# Side-chain substitutions in a minibinder against a Vibrio ribbon-helix-helix protein

The target is a ribbon-helix-helix domain-containing protein from Vibrio, or possibly one domain of it.

Target sequence: MCEIFANQPKENYQFITRSVRIDGHATSVKLEASFWNILEEIAQAQSMSLPRFIGLIYREALEYTGDITNFASLLRCACLIYLRDPTDVMTHVRSQLLASRTSTV

Starting binder, 93 residues: SSSFSFRNIGIALELMIDDGGLVELADLILDVIKSAGKKGREDAQRLLAHFLAEVIKKMDEEDRERYFDRAIEVYDELGLEEFKELFLKIYNS

This is the structural model for those sequences.
Amino acid sequence: MCEIFANQPKENYQFITRSVRIDGHATSVKLEASFWNILEEIAQAQSMSLPRFIGLIYREALEYTGDITNFASLLRCACLIYLRDPTDVMTHVRSQLLASRTSTV
Amino acid sequence: SSSFSFRNIGIALELMIDDGGLVELADLILDVIKSAGKKGREDAQRLLAHFLAEVIKKMDEEDRERYFDRAIEVYDELGLEEFKELFLKIYNS
Repeated sequence: MCEIFANQPKENYQFITRSVRIDGHATSVKLEASFWNILEEIAQAQSMSLPRFIGLIYREALEYTGDITNFASLLRCACLIYLRDPTDVMTHVRSQLLASRTSTV
Repeated sequence: SSSFSFRNIGIALELMIDDGGLVELADLILDVIKSAGKKGREDAQRLLAHFLAEVIKKMDEEDRERYFDRAIEVYDELGLEEFKELFLKIYNS
């Protein structure tokens, strides 16, 4: 049975804005629908809620740069890296999660 | 840190910081198309075709011509005719 994704003209890249809570503050994130689906897919593979996964990416990026000015673009890039090598991205996300659990600081 | 996850986020942050990061973004999209091509999901390939076309359209003429040619070469090499046609449709719109 063919799932007719090929007949979805604009919905894959239609923008959707969602509120995400990061460190007690609500932040609006605007992304194409397919990127939201990919983010959910990554979070589910990690047995993690989407908000917690997005918060993890935010905190990792903030530690690296000290300031985040285009979080939506960061999330798109993370999705692209995942699509390039799902096993590779998931392995490294899991390693970071394990390090966070065993490190108290 | 030498973490691969940290490196991937670092690459994404460099794209955000570099205002002219369209070339690097197109390179990443093309790499993803190649990686997914033989076993690729249709929803991902459709998204990549659309996003690649939009990114290339924003480039300066010199880079735009070069990356258009690269995109066609990748689609032809992989035999991804349906997605090449989608790319062309979006690019020419």

The site is largely helical, combining hydrophobic target residues such as Phe35, Leu74, Leu80 and Leu83 with charged ones such as Glu41 and Arg84. All structures and outcomes here are computed predictions, and none is a laboratory measurement. Below, residues belong to the binder unless marked as the target's.

## Ile9Met, Glu42Gln and Leu48Phe

Following Ile9Met, Glu42Gln and Leu48Phe, the complex shows impaired predicted binding. Ile9 originally rests on target Leu74, Leu48 grazes target Leu80, and Glu42 has no stable partner. The variant cannot be placed reliably, leaving the cause unclear.

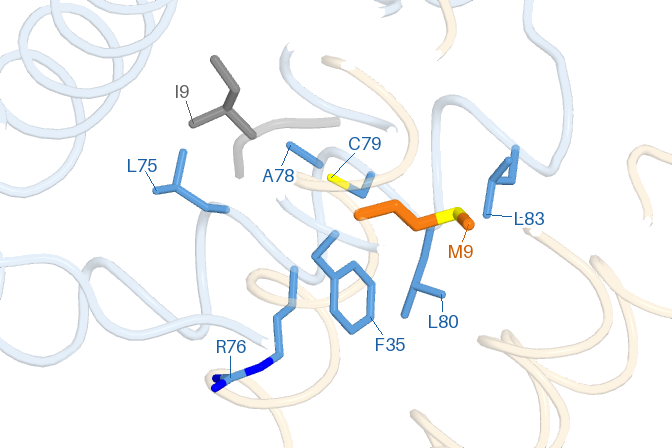
Ile9Met overlaid on the earlier pose near target Phe35 and Leu80, with old side chains gray, new ones orange and target residues blue. In every panel, a dashed line is a polar contact in that particular model; only those that persist from model to model count as bonds in the text.

## Glu14Gln, Leu15Lys and Val32Ile

Glu14Gln, Leu15Lys and Val32Ile are expected to lower affinity. Glu14 and Leu15 make little or no contact, whereas Val32, in helix 2, nestles against target Leu80, Leu83 and Arg84. Isoleucine may crowd this patch, although no dependable pose emerges.

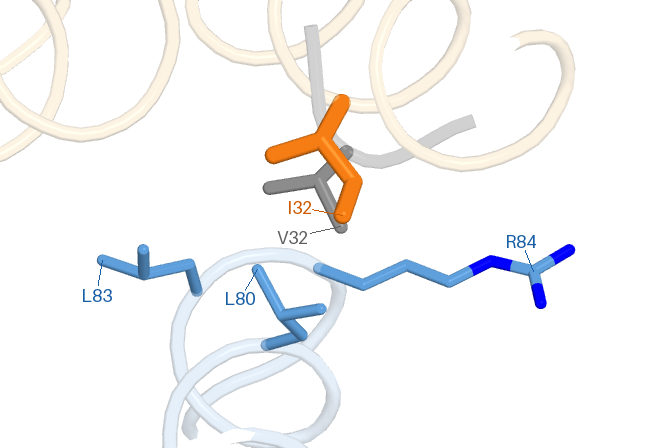
Val32Ile beside target Leu80, Leu83 and Arg84.

## Phe6Tyr and Leu47Lys

Compared with the starting design, Phe6Tyr and Leu47Lys produce much looser predicted binding. Phe6 meets target Tyr64, and Leu47, in helix 3, covers target Ser34 and Phe35. The new arrangement is uncertain, but lysine's charge plausibly suits that aromatic surface poorly.

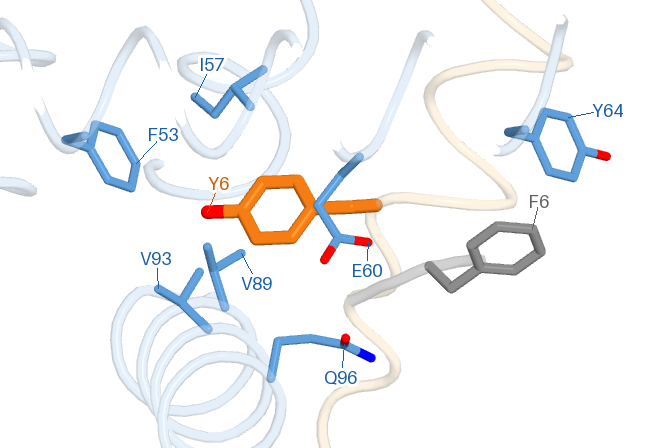
Phe6Tyr overlaid on the earlier pose near target Ile57, Glu60 and Tyr64.

## Gly10Thr, Ile11His and Met16Glu

The Gly10Thr, Ile11His and Met16Glu variant, built from the starting design, is predicted to be the stronger binder. In helix 1, Gly10 only brushes target Tyr64, whereas Thr10 supplies a side chain that packs against target Leu74. Position 11 remains unengaged, and as the pose shifts, position 16 leaves target Ser73 and Ala12 leaves target Cys77. Threonine's packing may outweigh these losses, though its effect is not isolated. All three substitutions are carried forward.

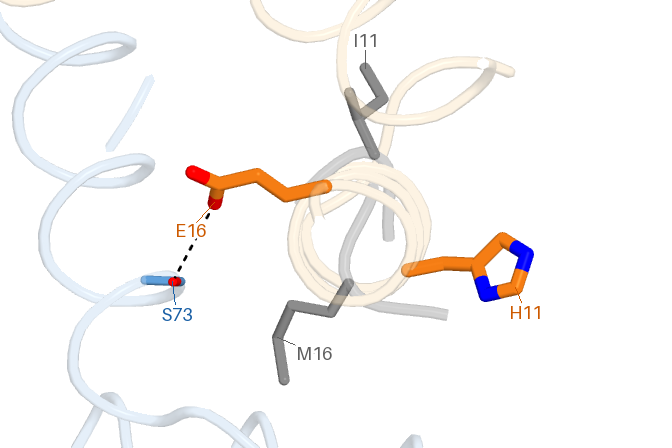
Met16Glu and Ile11His with target Ser73, the old binder overlaid on the new pose.

## Phe4Lys and Glu24Leu

The computed verdict on Phe4Lys and Glu24Leu is greatly reduced binding. Phe4, in the N-terminal loop, skims target Arg84 and Asp88, while Glu24 lacks a steady partner. Such slight contacts do not explain why the variant finds no reliable pose.

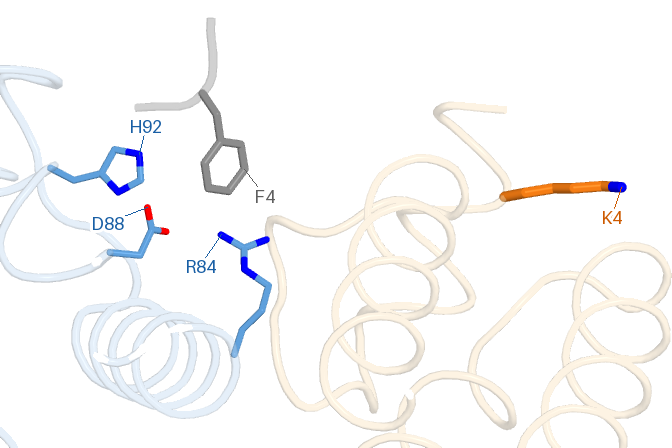
Phe4Lys overlaid on the earlier pose near target Arg84, Asp88 and His92.

## Phe6Glu and Leu28Ile

The binder is altered by Phe6Glu and Leu28Ile, and its predicted grip is thereby loosened. Phe6 packs against target Ile57 and Glu60, but Glu6 holds neither. Leu28 covers target Leu80 and Arg84, whereas Ile28 merely grazes the former, which Ile29 also releases as the binder moves. Lost hydrophobic packing probably contributes.

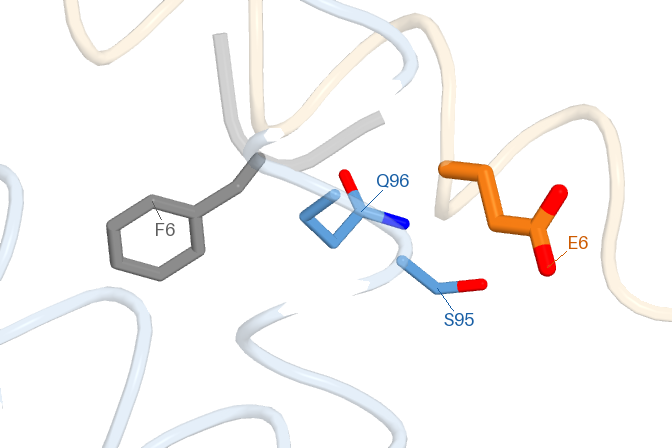
Phe6Glu near target Ser95 and Gln96, the old binder overlaid on the new pose.

## Thr10Val, Leu13Asp and Val32Gly

Following Thr10Val, Leu13Asp and Val32Gly, modelled binding is severely impaired, with no trustworthy pose. Thr10 and Leu13 share target Leu74, and Leu13 also reaches target Cys77. Aspartate brings charge to this nonpolar surface, while glycine removes Val32's side chain; either could be costly.

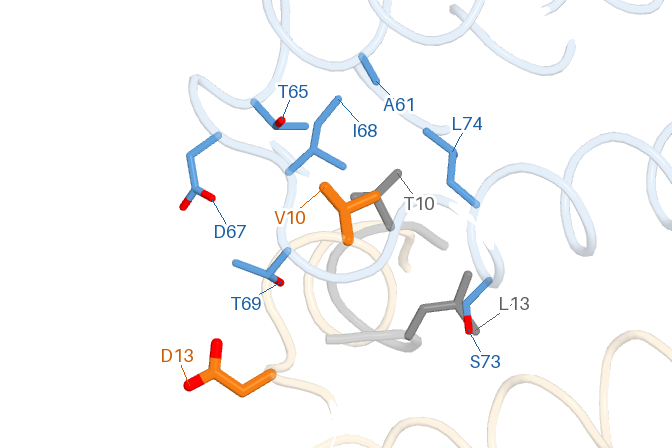
Thr10Val and Leu13Asp near target Thr69, Ser73 and Leu74.

## Phe6Tyr and Ala44Lys

Phe6Tyr and Ala44Lys are expected to lower affinity. Lys44 keeps alanine's contact with target Leu83 and adds a salt bridge to target Glu41, while Lys89 reaches target Ala6 in the shifted pose. Tyr6, however, loses phenylalanine's packing, which may outweigh both gains.

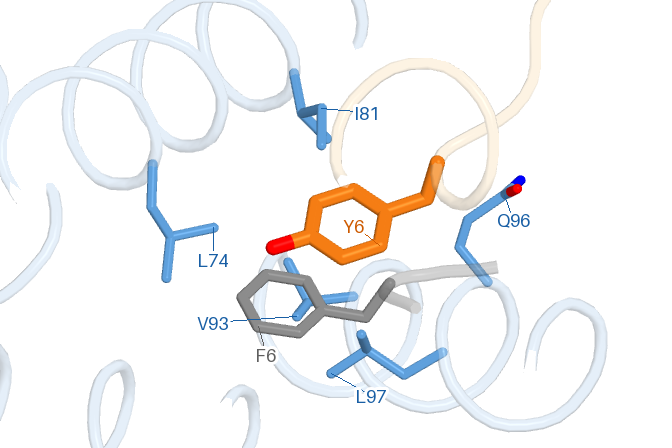
Phe6Tyr near target Leu74, Ile81 and Val93, the old binder overlaid on the new pose.

## Ser5Glu and Arg41Asn

Compared with the best design so far, Ser5Glu and Arg41Asn produce looser predicted binding. Glu5 gains a contact with target Val89, but short, neutral Asn41 cannot reproduce the salt bridge from loop residue Arg41 to target Glu41. The binder shifts, and Ala44 also leaves target Leu83.

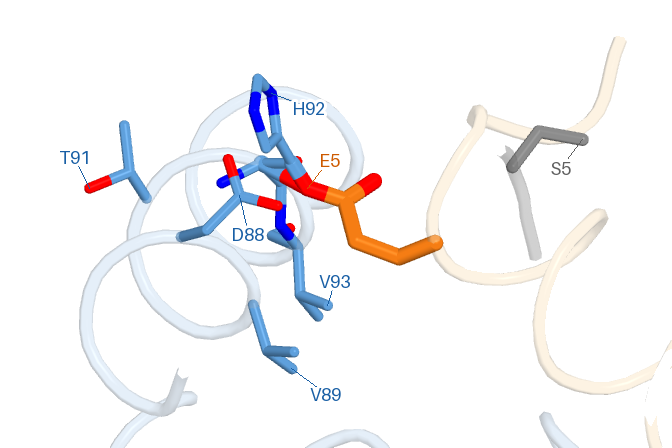
Ser5Glu near target Asp88, Val89 and His92, the old binder overlaid on the new pose.

## Arg7Lys and Ile29Phe

The Arg7Lys and Ile29Phe variant, built from the best design so far, is predicted to be much the weaker binder. Arg7 lies against target Tyr64, and Ile29 against target Leu80. A bulky ring at position 29 may not fit, but the pose is too uncertain to tell.

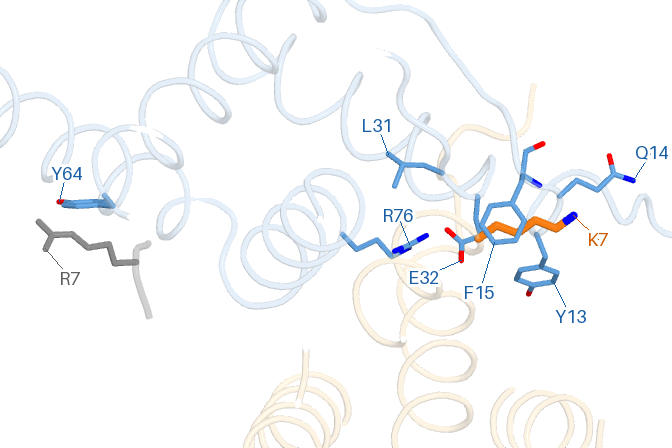
Arg7Lys overlaid on the earlier pose near target Tyr13, Phe15 and Tyr64.

## Phe4Leu and Arg7Lys

The computed verdict on Phe4Leu and Arg7Lys is reduced binding. In a shifted pose, Leu4 loses phenylalanine's light contacts and Lys7 only brushes target Tyr64. Arginine's flat guanidinium group may suit that ring better.

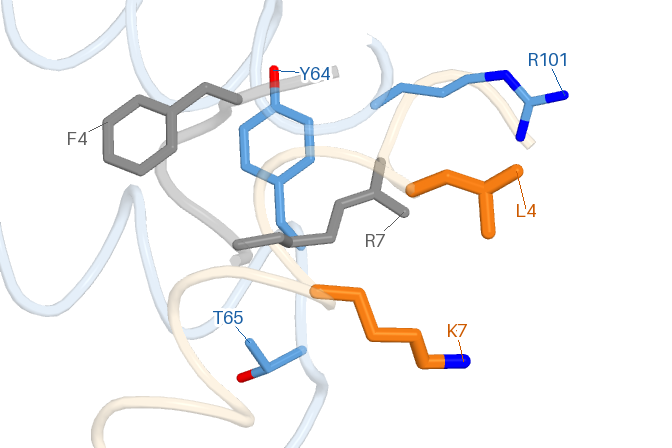
Phe4Leu and Arg7Lys near target Tyr64, Thr65 and Arg101, the old binder overlaid on the new pose.

## Glu14Ile and Asp31Ile

The binder is altered by Glu14Ile and Asp31Ile, and its predicted grip is greatly loosened, leaving no credible pose. Glu14 skirts target Thr65 and Asp67, and Asp31 skirts target Arg84. Isoleucine may be ill suited to these polar edges.

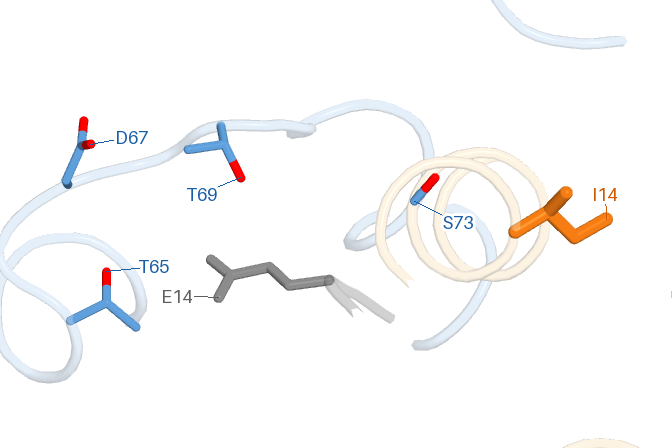
Glu14Ile overlaid on the earlier pose near target Thr65, Asp67 and Thr69.

## Glu16Tyr, Val32Glu and Leu47Trp

Following Glu16Tyr, Val32Glu and Leu47Trp, modelled binding is severely impaired and the placement is unresolved. Glu16 has no steady contact to lose. Glu32, however, could put charge against target Leu80 and Leu83, and Trp47 could crowd target Ser34 and Phe35.

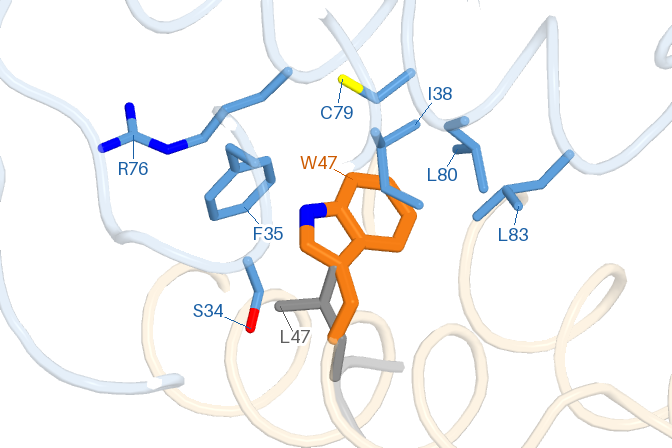
Leu47Trp beside target Ser34, Phe35 and Ile38.

## Ile9Val and Asp31His

Ile9Val and Asp31His are expected to lower affinity sharply, and no reliable pose is found. Valine shortens a side chain resting on target Ile81, while histidine removes the negative charge near target Arg84. Either loss could matter.

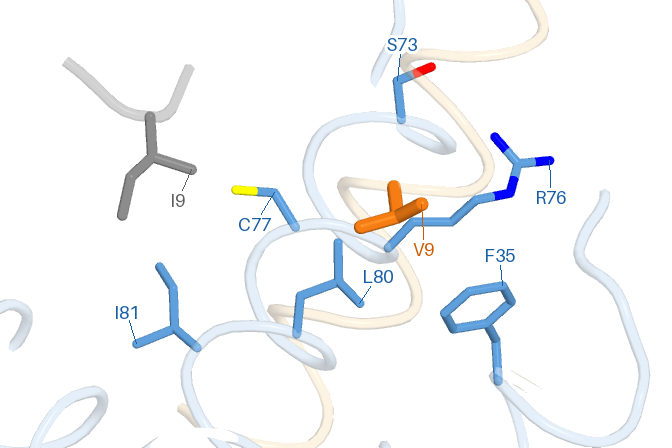
Ile9Val overlaid on the earlier pose near target Cys77, Leu80 and Ile81.

## His50Tyr and Leu86Ile

Compared with the best design so far, His50Tyr and Leu86Ile produce much tighter predicted binding. In helix 3, Tyr50 keeps histidine's packing against target Tyr13 and extends to target Glu32, adding packing and a hydrogen bond. Position 86, in helix 5, only grazes target Tyr13 before and after, so tyrosine's reach is the likelier cause, though it is not tested alone. The pose also shifts, taking Phe6 off target Glu60. Both substitutions are carried forward.

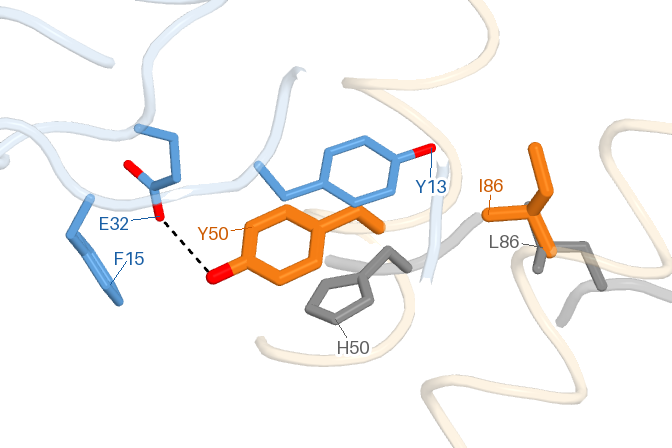
His50Tyr and Leu86Ile near target Tyr13, Phe15 and Glu32.

## Phe4Leu and Lys89Glu

The Phe4Leu and Lys89Glu variant, built from the new best design, is predicted to be the weaker binder. Phe4 now rests on target Ile81, a contact the smaller leucine loses. Position 89 stays unengaged, although its charge reversal could still matter.

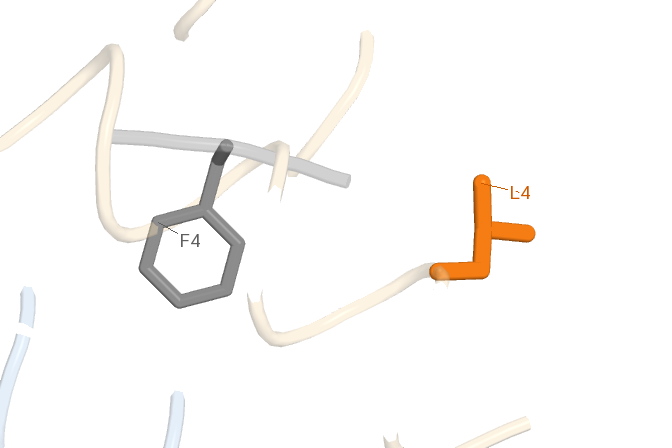
Phe4Leu, the old binder overlaid on the new pose, with no target residue close enough to draw.

## Arg7His, Val32Thr and Phe51Gln

The computed verdict on Arg7His, Val32Thr and Phe51Gln is greatly reduced binding. Phe51 spans target Phe35, Arg76 and Leu80, but Gln51 retains only the first, while Thr32 preserves valine's contacts. As the pose shifts, Phe4 and Ile9 lose packing. New hydrogen bonds, from His7 to target Tyr64 and from Ser5 to the backbone of target Asp88, apparently cannot compensate.

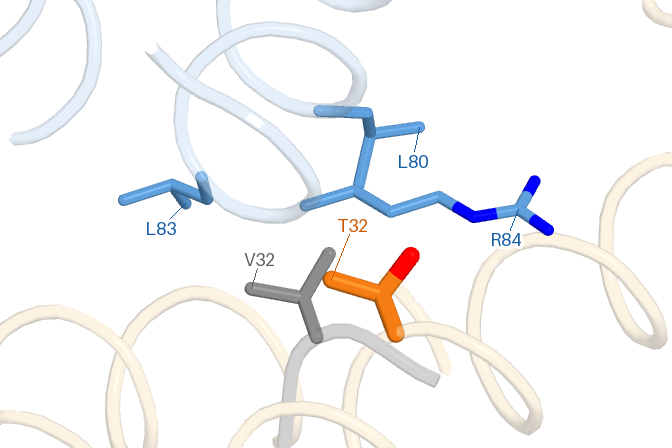
Val32Thr beside target Leu80, Leu83 and Arg84.

## Glu14Asp, Arg41Met and Tyr50Gln

The binder is altered by Glu14Asp, Arg41Met and Tyr50Gln, and its predicted grip is greatly loosened, with no dependable pose. Glu14 is unengaged by now, so the likelier costs are Arg41's salt bridge and the Tyr50 ring against target Tyr13 and Glu32.

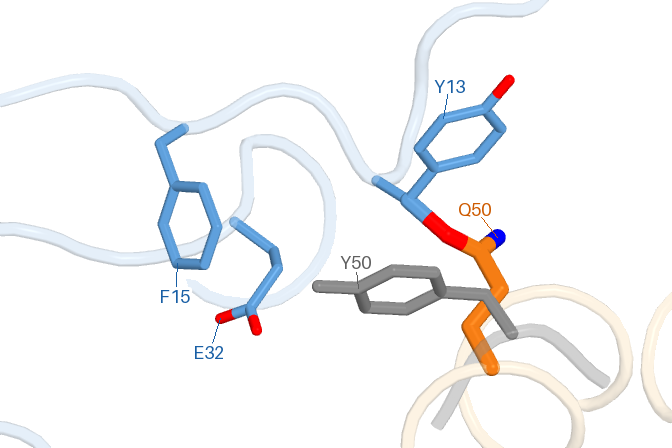
Tyr50Gln beside target Tyr13, Phe15 and Glu32.

## Phe6Trp and Lys89Glu

Following Phe6Trp and Lys89Glu, predicted binding is impaired. Phe6 now sits among target Leu74, Ile81, Val93, Gln96 and Leu97, whereas Trp6 lies against target Ala61 and Tyr64, perhaps because it is too large for that pocket. The binder shifts, Ile9 leaves target Cys77, and position 89 again has no steady contact.

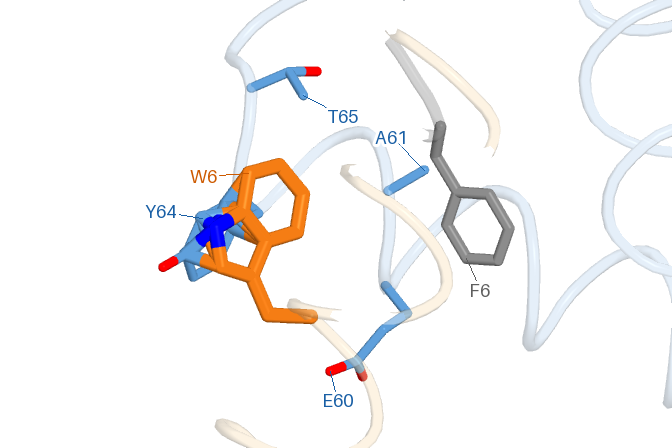
Phe6Trp near target Glu60, Ala61 and Tyr64, the old binder overlaid on the new pose.

## What the target wants from a binder

The best design overall carries Gly10Thr, Ile11His, Met16Glu, His50Tyr and Leu86Ile. It has a confidently modelled interface and is predicted to bind far better than the starting design.

Final sequence: SSSFSFRNITHALELEIDDGGLVELADLILDVIKSAGKKGREDAQRLLAYFLAEVIKKMDEEDRERYFDRAIEVYDELGLEEFKEIFLKIYNS

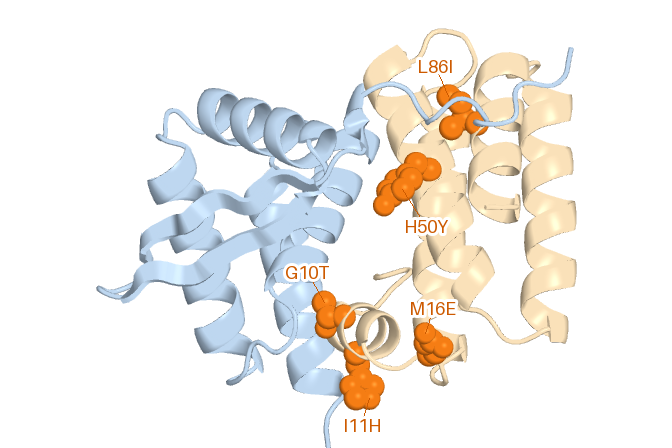
The final complex, with the target pale blue, the binder pale orange and side chains that differ from the start as orange spheres.

Because substitutions come in groups, preferences at single positions are inferences. The predictions favor a hydrophobic center: Leu28, Ile29, Val32 and Ala44 over target Leu80 and Leu83, with Leu47 and Phe51 against target Phe35. Near the N-terminus, they favor phenylalanine at positions 4 and 6 around target Ile81, supported by aliphatic Ile9 and Leu13 on target Cys77 and Ser73.

Around this center, they favor complementary polar groups: Arg41 paired with target Glu41, Asp31 with target Arg84, and a tyrosine at position 50 that both packs against target Tyr13 and hydrogen-bonds to target Glu32.

They disfavor charge at packing positions 6, 13, 32 and 47, extra bulk at 6, 29, 32 and 47, and the loss of aromatic rings or existing salt bridges. Here, a new polar contact bought at the cost of hydrophobic packing is predicted to be a poor exchange.